# Side-chain replacements in a minibinder against the DRBM domain of ribonuclease 3

The target was the DRBM domain of ribonuclease 3 from Brucella suis biovar 1.

Target sequence: DAKTELQEWAHQQGNVHPVYAILSRSGPDHDPLFLVEVTVKGFAPEKGEGRSKRIAEQSAAEAMLYREGV

Starting binder sequence: SRADALRYLRKAVIRLVRKFRKLLKRLKRPSPEAEAFYARMKKLADRAFKTEDLDKVIRIIAELREYIEIARARVEEEAAQ

A model of the two together, with the target as the first chain:
């Protein structure tokens, strides 16, 4: 679970926590696309997307972990 | 659409690189060879975000999968020692 991994990593970096915000919801109601941003204090934010809020958050966490080499 | 395809393929790239990183966590000790493979994989994967050529991204994915197989074999060999 990428969100859990990111939370553990953030704690190790300085006892900080990821914060997720929905940037947009687009597409038709039956096939939405969520764009989410994850922020960890001291690190550049990262974005993720998905058909649900949860999937988009997981994608954002995956992207941040990828960028940070985790 | 082309943009949708790129988005999908780039997610696959991220997941492949992270799969390899998780494989490295199974090592008993840090391996300079394993870290070198990771650096090469990351450099290759980063190129997928510098091109909008779908065929190029597809080829990058295929190469990444090959790297994972090589790395898995090396991890298994090291664990058997």
């Amino acid at each position: 679970d990428a969100k859990t991994e990111l939370q553990e990593w953030a704690h190790q970096q300085g006892n900080v926590h990821p914060v997720y915000a929905i940037l947009s919801r687009s597409g038709p109601d039956h096939d939405p696309l969520f764009l989410v941003e994850v922020t960890v204090k001291g690190f550049a934010p990262e974005k993720g997307e998905g058909r649900s809020k949860r999937i988009a958050e997981q994608s954002a966490a995956e992207a941040m972990l990828y960028r940070e080499g985790v | 659409s082309r943009a949708d395809a790129l988005r999908y393929l780039r997610k696959a790239v991220i997941r492949l690189v992270r799969k390899f990183r998780k494989l490295l966590k199974r090592l008993k000790r840090p391996s300079p060879e394993a870290e070198a493979f990771y650096a090469r994989m990351k450099k290759l994967a980063d190129r997928a975000f510098k091109t909008e050529d779908l065929d190029k991204v597809i080829r990058i994915i295929a190469e990444l999968r090959e790297y994972i197989e090589i790395a898995r074999a090396r991890v298994e060999e090291e664990a058997a020692q």

All structures and changes in binding described here were computed, and none was measured.

## Helix 1 and the margins of the interface

The predicted interface with the target after K11N/K43R was more stable than that of the starting binder. K11, on binder helix 1, had grazed target E49 and S59, and the shorter, uncharged asparagine grazed only S59. Position 43, on helix 2, made no lasting contact as lysine or arginine. Nearby, the salt bridge to target E62 passed from binder R15 to binder R18. That rearrangement may have contributed, but neither replacement could be credited alone. Both were kept, and this variant became the working design.

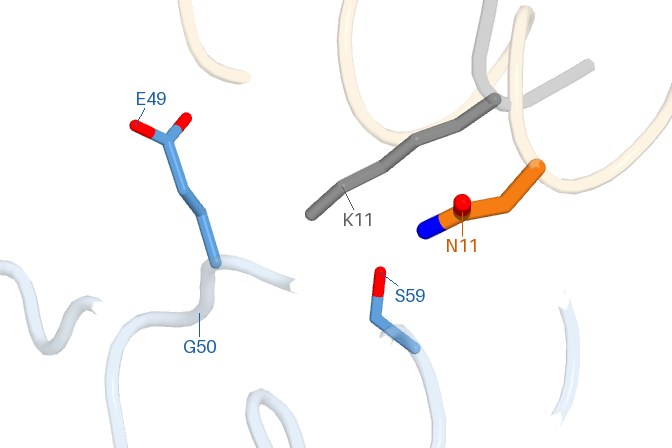
K11N beside target E49, G50 and S59, with the old side chain in gray, the new one in orange and target residues in blue. Here and below, any dashes link polar atoms that lie close in one sampled model; a bond that most other predictions lack is treated as absent in the text.

In silico, T51R raised affinity for the target. Position 51 of binder helix 2 made no sustained contact before or after the replacement, so any effect was probably indirect. Binder D46 and F49, on the same helix, now packed against target Y66, while binder D4 lost its salt bridge to the target's own R51. A better seating of helix 2 on the tyrosine ring could account for the gain. T51R was carried forward.

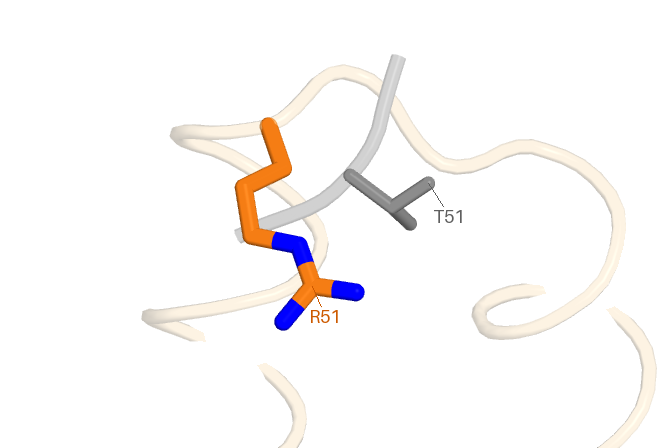
T51R, with the old binder overlaid on the new pose and no target residue near enough to be drawn.

The Y8F variant was predicted to engage the target about as strongly as the working design did. This replacement removed a hydroxyl group from a helix 1 residue that had no persistent contact with the target in either form. The hydroxyl appeared to be dispensable, and the working design was left unchanged.

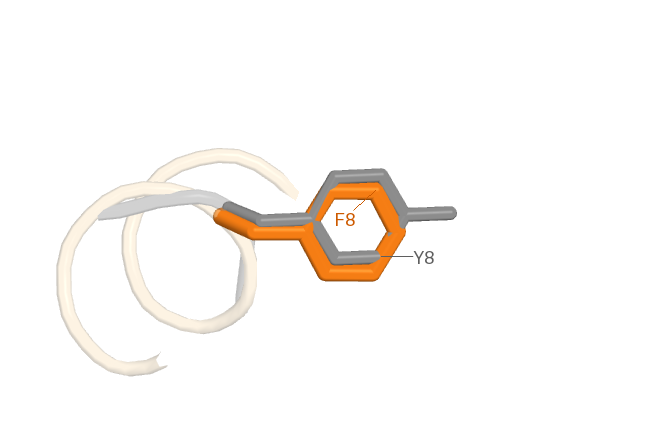
Y8F, with no target residue within drawing range.

When F20Y was made, computed binding stayed essentially level. Here a hydroxyl was added to an aromatic ring on helix 1, and neither ring settled against the target. The new polar group therefore had no lasting partner across the interface, and the replacement was not adopted.

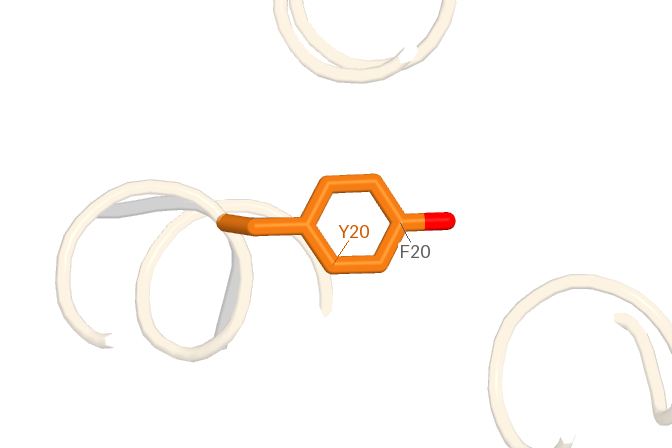
F20Y, with no target residue close enough to appear.

## The surface around target E62 and Y66

The I14A form of the binder was predicted to grip the target far less tightly. I14, on helix 1, had packed against target E62 and Y66, whereas alanine reached only Y66. The binder also shifted on the target, and its D46 and F49 no longer packed against the tyrosine. The branched, nonpolar isoleucine probably filled a space that a methyl group could not, and in doing so helped position both helices. I14 was retained.

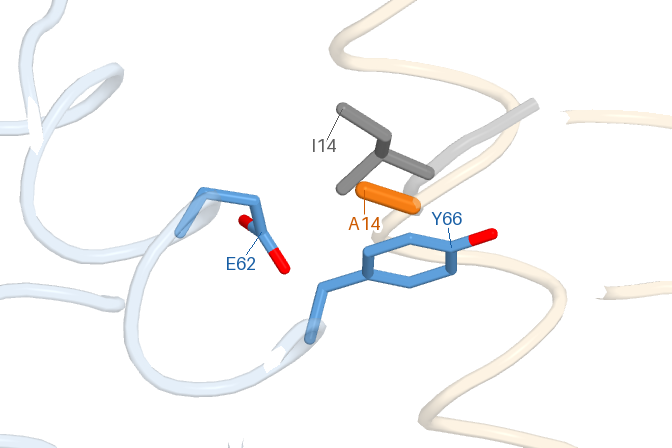
I14A beside target E62 and Y66.

With A45S/V57M/Y67E in place, predicted binding was stronger than for the working design. Position 45, on binder helix 2, touched target Y66 only lightly as alanine or serine. Binder positions 57 and 67, on helix 3, had no regular contact with the target before or after. The contacts thus did not explain the improvement, and no single replacement could be assigned the effect. All three entered the working design.

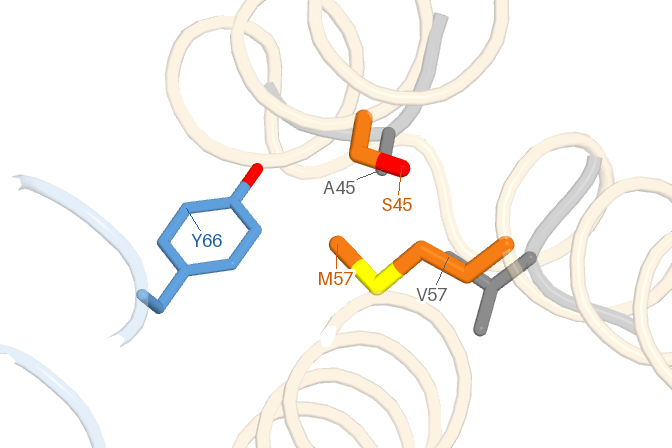
A45S and V57M, shown with target Y66.

The modelled interface after N11D was far less stable. N11 had made only a glancing contact with target S59, but with aspartate the binder could no longer be placed reliably on the target. The two side chains are nearly the same size, which pointed to charge as the cause. Lysine at this position had lain near target E49, and a carboxylate may have been repelled by that acidic neighborhood. The working design kept N11.

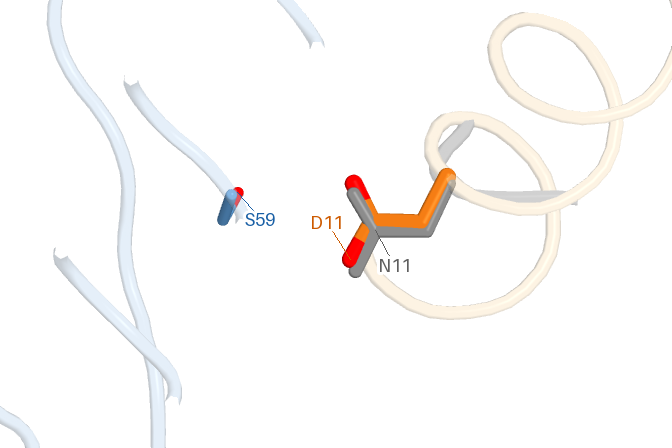
N11D near target S59, with the variant overlaid on the earlier design's pose.

In silico, Y38F lowered affinity sharply. Y38, on binder helix 2, had brushed target G69, and phenylalanine made no lasting contact. Losses extended across the interface: binder K25 gave up its hydrogen bond to the G69 backbone, binder F49 left target Y66, and binder R7 left target L33. Since only a hydroxyl had been removed, that group may have helped hold the binder against the loop at the end of the target, although its slight direct contact hardly explained so large an effect. The variant was discarded.

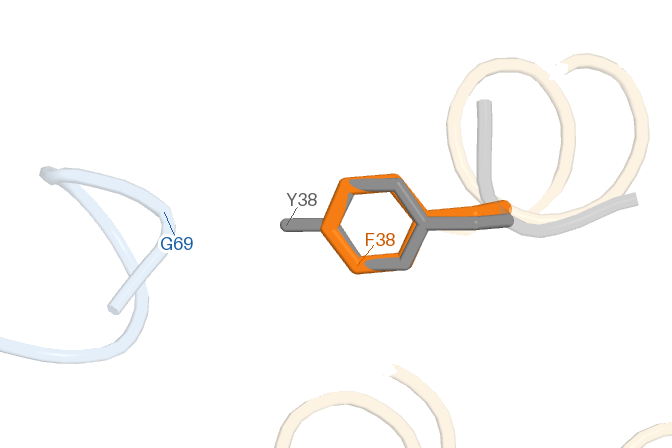
Y38F beside target G69.

The R18E variant was predicted to engage the target far less strongly than the working design did. R18, on helix 1, had formed salt bridges with target E5 and E62, packed against E62, L65 and Y66, and hydrogen-bonded to the backbone of V70. Arginine suited this site because its long chain could lie along nonpolar surface while its charged tip reached acids and backbone. Glutamate presumably put a negative charge between the target's glutamates, and no dependable binding arrangement emerged. R18 stayed.

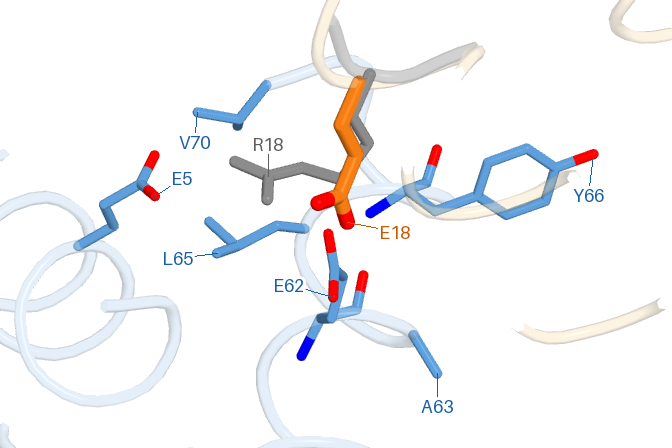
R18E with target E5, E62, A63, L65, Y66 and V70, the variant overlaid on the earlier design's pose.

When Y8F/A34F was made, predicted binding remained about the same. Binder position 8 again stayed clear of sustained contact, as did position 34 on helix 2, even with a much larger side chain. The added aromatic surface apparently found nothing on the target to pack against. Neither replacement was kept.

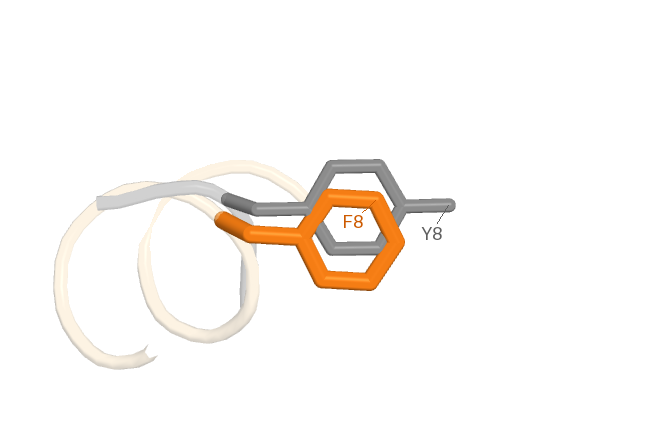
Y8F from the Y8F/A34F variant, with no target residue near enough to be shown.

The R7H/R18L/K42E form of the binder gripped the target far less tightly in the prediction. R7, on helix 1, had packed against target L33 and E49 and formed a salt bridge with E49, despite lying near the like charge of target R51. Histidine still packed against E49, but offered a hydrogen bond in place of the salt bridge and no longer reached L33. Leucine at binder position 18 preserved the packing on target E62, L65 and Y66 while losing the salt bridges and the backbone hydrogen bond. On helix 2, K42 had packed against target Y66, which glutamate only skimmed.

Elsewhere in this variant, binder R21 and K25 lost their hydrogen bonds to the target G69 backbone, and binder D46 stopped packing against Y66. New contacts from binder I14 to target A63, R15 to E62, and R21 to the L65 backbone did not compensate. Removing so much positive charge opposite an acidic surface was a plausible cause, but the three replacements could not be separated, and all were dropped.

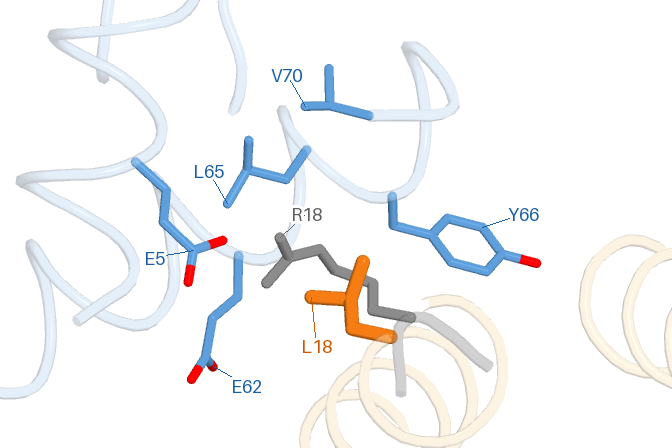
R18L from the triple variant, with target E5, E62, L65, Y66 and V70.

## Helix 2 and the face of target Y66

With K42L in place, computed binding was weaker than for the working design. Leucine packed against target Y66, as lysine had, but the nearby binder D46 lost its own packing on that residue. Nonpolar contact alone was evidently not enough at position 42. The longer, unbranched lysine may have fitted the ring better, or its charge may have helped orient D46 a helical turn away. K42 was retained.

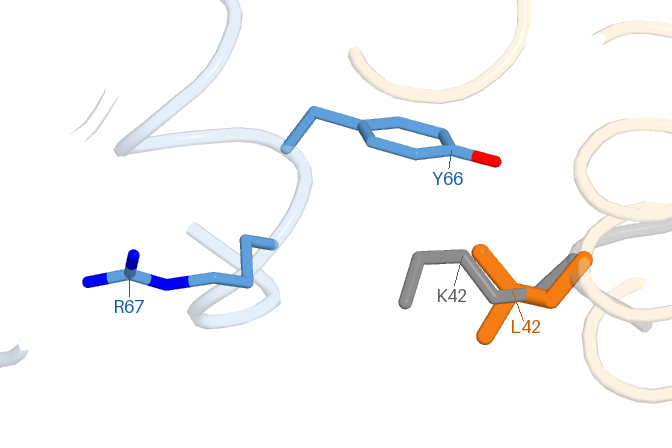
K42L beside target Y66 and R67.

The predicted interface after F49Y was less stable. Binder F49 had packed against target Y66, whereas tyrosine held no lasting contact, and binder R21 also lost its hydrogen bond to the target G69 backbone. The added hydroxyl may have been too bulky or too polar for this spot, turning the ring away from its partner. The replacement was not adopted.

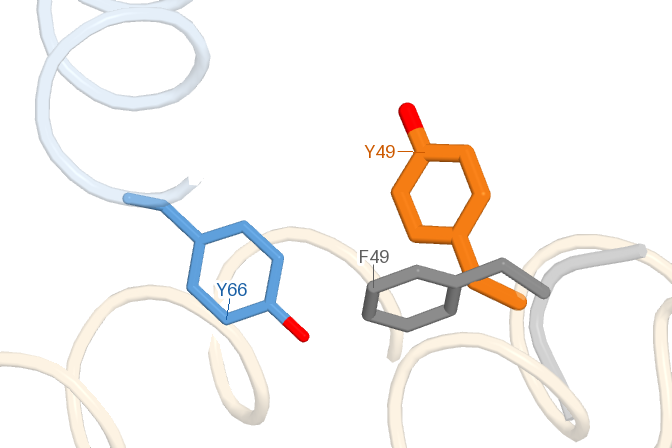
Binder F49Y beside target Y66.

In silico, D4E/F49M left affinity about where it was. Methionine at binder position 49 maintained the packing against target Y66, suggesting that a flexible nonpolar chain could stand in for the ring. D4, near the start of helix 1, had regained its salt bridge to target R51 in the working design. The longer glutamate lost that pairing and lay near the like charge of target D31, and binder R7 lost its salt bridge to target E49. Either these losses mattered little or the methionine offset them. The working design was unchanged.

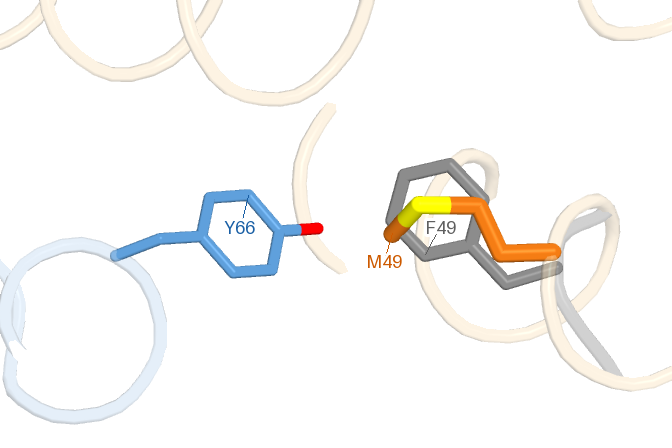
F49M from the D4E/F49M variant, beside target Y66.

The R10F/S45V variant was predicted to engage the target less strongly than the working design did. R10, on helix 1, had lightly touched target E46 and A63, and phenylalanine kept neither contact. Valine at binder position 45 only grazed target Y66, as serine had. Binder I14 gained packing on target A63, R15 gained packing on E62, and K42 gained a hydrogen bond to the Y66 backbone. However, binder R21 lost its bond to the target G69 backbone and binder F49 left Y66. The exchange appeared unfavorable overall, although it could not be traced to either replacement, and neither was kept.

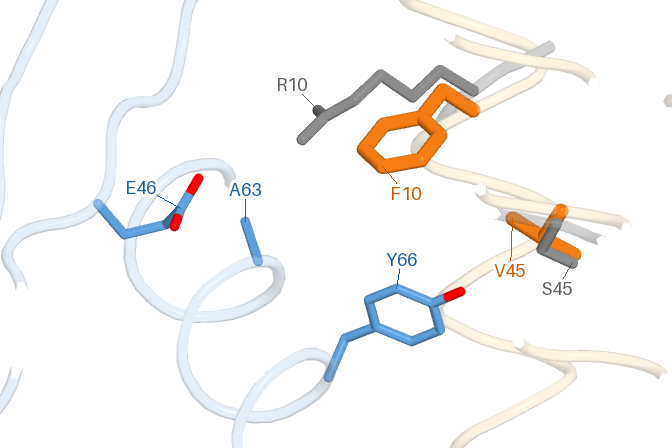
R10F and S45V with target E46, A63 and Y66.

## Helix 1 along the target's charged residues

When D4Q was made, predicted binding held about steady. The neutral glutamine gave up the salt bridge to target R51 and made only a faint contact with target D31. This single replacement suggested that the ion pair contributed little, as might be expected at the rim of an interface, where water competes for charged groups. The working design kept D4.

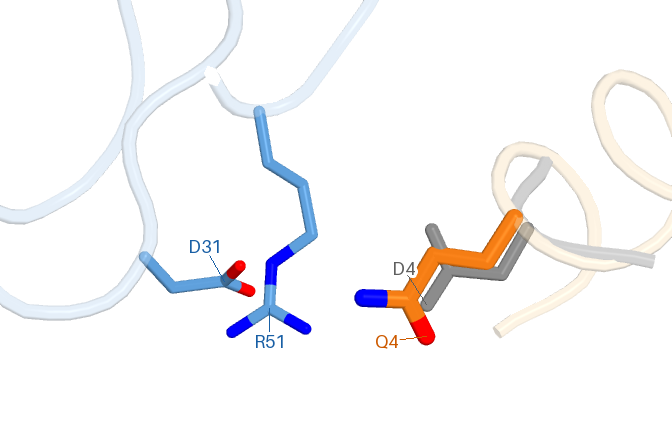
D4Q near target D31 and R51.

The R15F form of the binder was expected to grip the target far less tightly. R15, on helix 1, had only marginal contact with target E62 in the working design, yet phenylalanine left the binder without a reliable position on the target. The old contact alone did not explain this. Arginine may have supplied useful positive charge near E62 without a fixed salt bridge, or the rigid ring may have been hard to accommodate there. The variant was set aside.

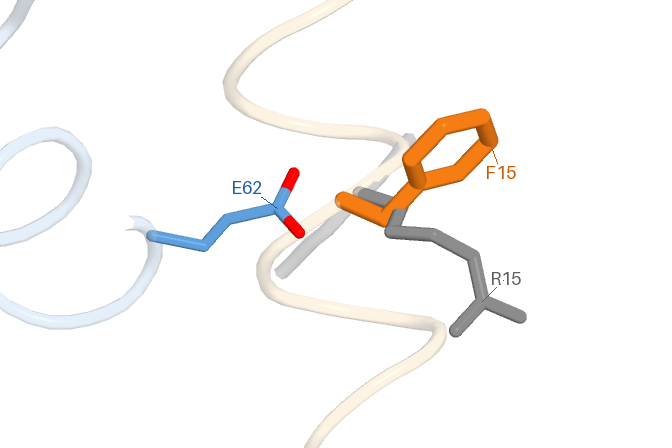
R15F near target E62, with the variant overlaid on the earlier design's pose.

With I14K/K19R in place, modelled binding was far weaker than for the working design, and no trustworthy arrangement of the complex was obtained. Binder I14 had packed against target E62 and Y66, while K19, also on helix 1, had made no lasting contact. The pair was not separated, but I14K was the likelier cause, given the conservative nature of K19R and the earlier result with I14A. Even beside target E62, a charged side chain seemed a poor substitute for nonpolar packing. Both replacements were dropped.

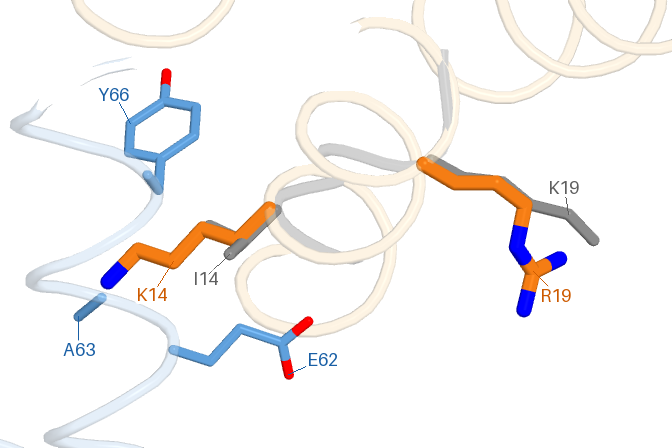
I14K and K19R with target E62, A63 and Y66, the variant overlaid on the earlier design's pose.

## The interface as a whole

The best design overall carried K11N/K43R/A45S/T51R/V57M/Y67E. It was predicted to bind far more strongly than the starting binder, and its interface was modelled with confidence. None of these replacements made a substantial contact of its own, so they probably acted through the placement of other residues.

Final binder sequence: SRADALRYLRNAVIRLVRKFRKLLKRLKRPSPEAEAFYARMKRLSDRAFKREDLDKMIRIIAELREEIEIARARVEEEAAQ

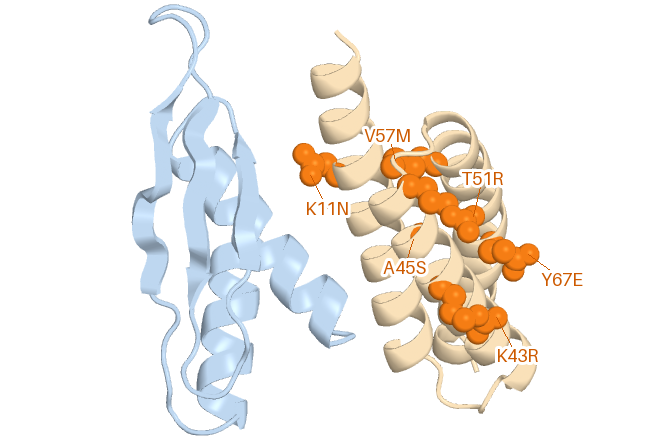
The whole final complex, with the target in pale blue, the binder in pale orange and side chains that differ from the start as orange spheres.

The predictions favored a binder that surrounded target Y66 with I14, V17 and R18 from helix 1 and K42, D46 and F49 from helix 2, with D46 also hydrogen-bonding to it. They favored a bulky nonpolar side chain at binder position 14, lysine over leucine at 42, and phenylalanine, or possibly methionine, at 49. Around this center they favored positive charge facing the target's acids: binder R18 between E5 and E62, K22 at E5, R15 near E62 and R7 at E49, although R7 and K22 were never tested alone. Binder R21 and K25 held the backbone of target G69, with a tyrosine preferred nearby at binder position 38.

The predictions disfavored negative charge at binder positions 11 and 18, a small or probably a charged side chain at 14, phenylalanine at 15 or 38, and tyrosine at 49. Binder positions 4, 8, 20 and 34 tolerated the replacements tried but offered no predicted gain.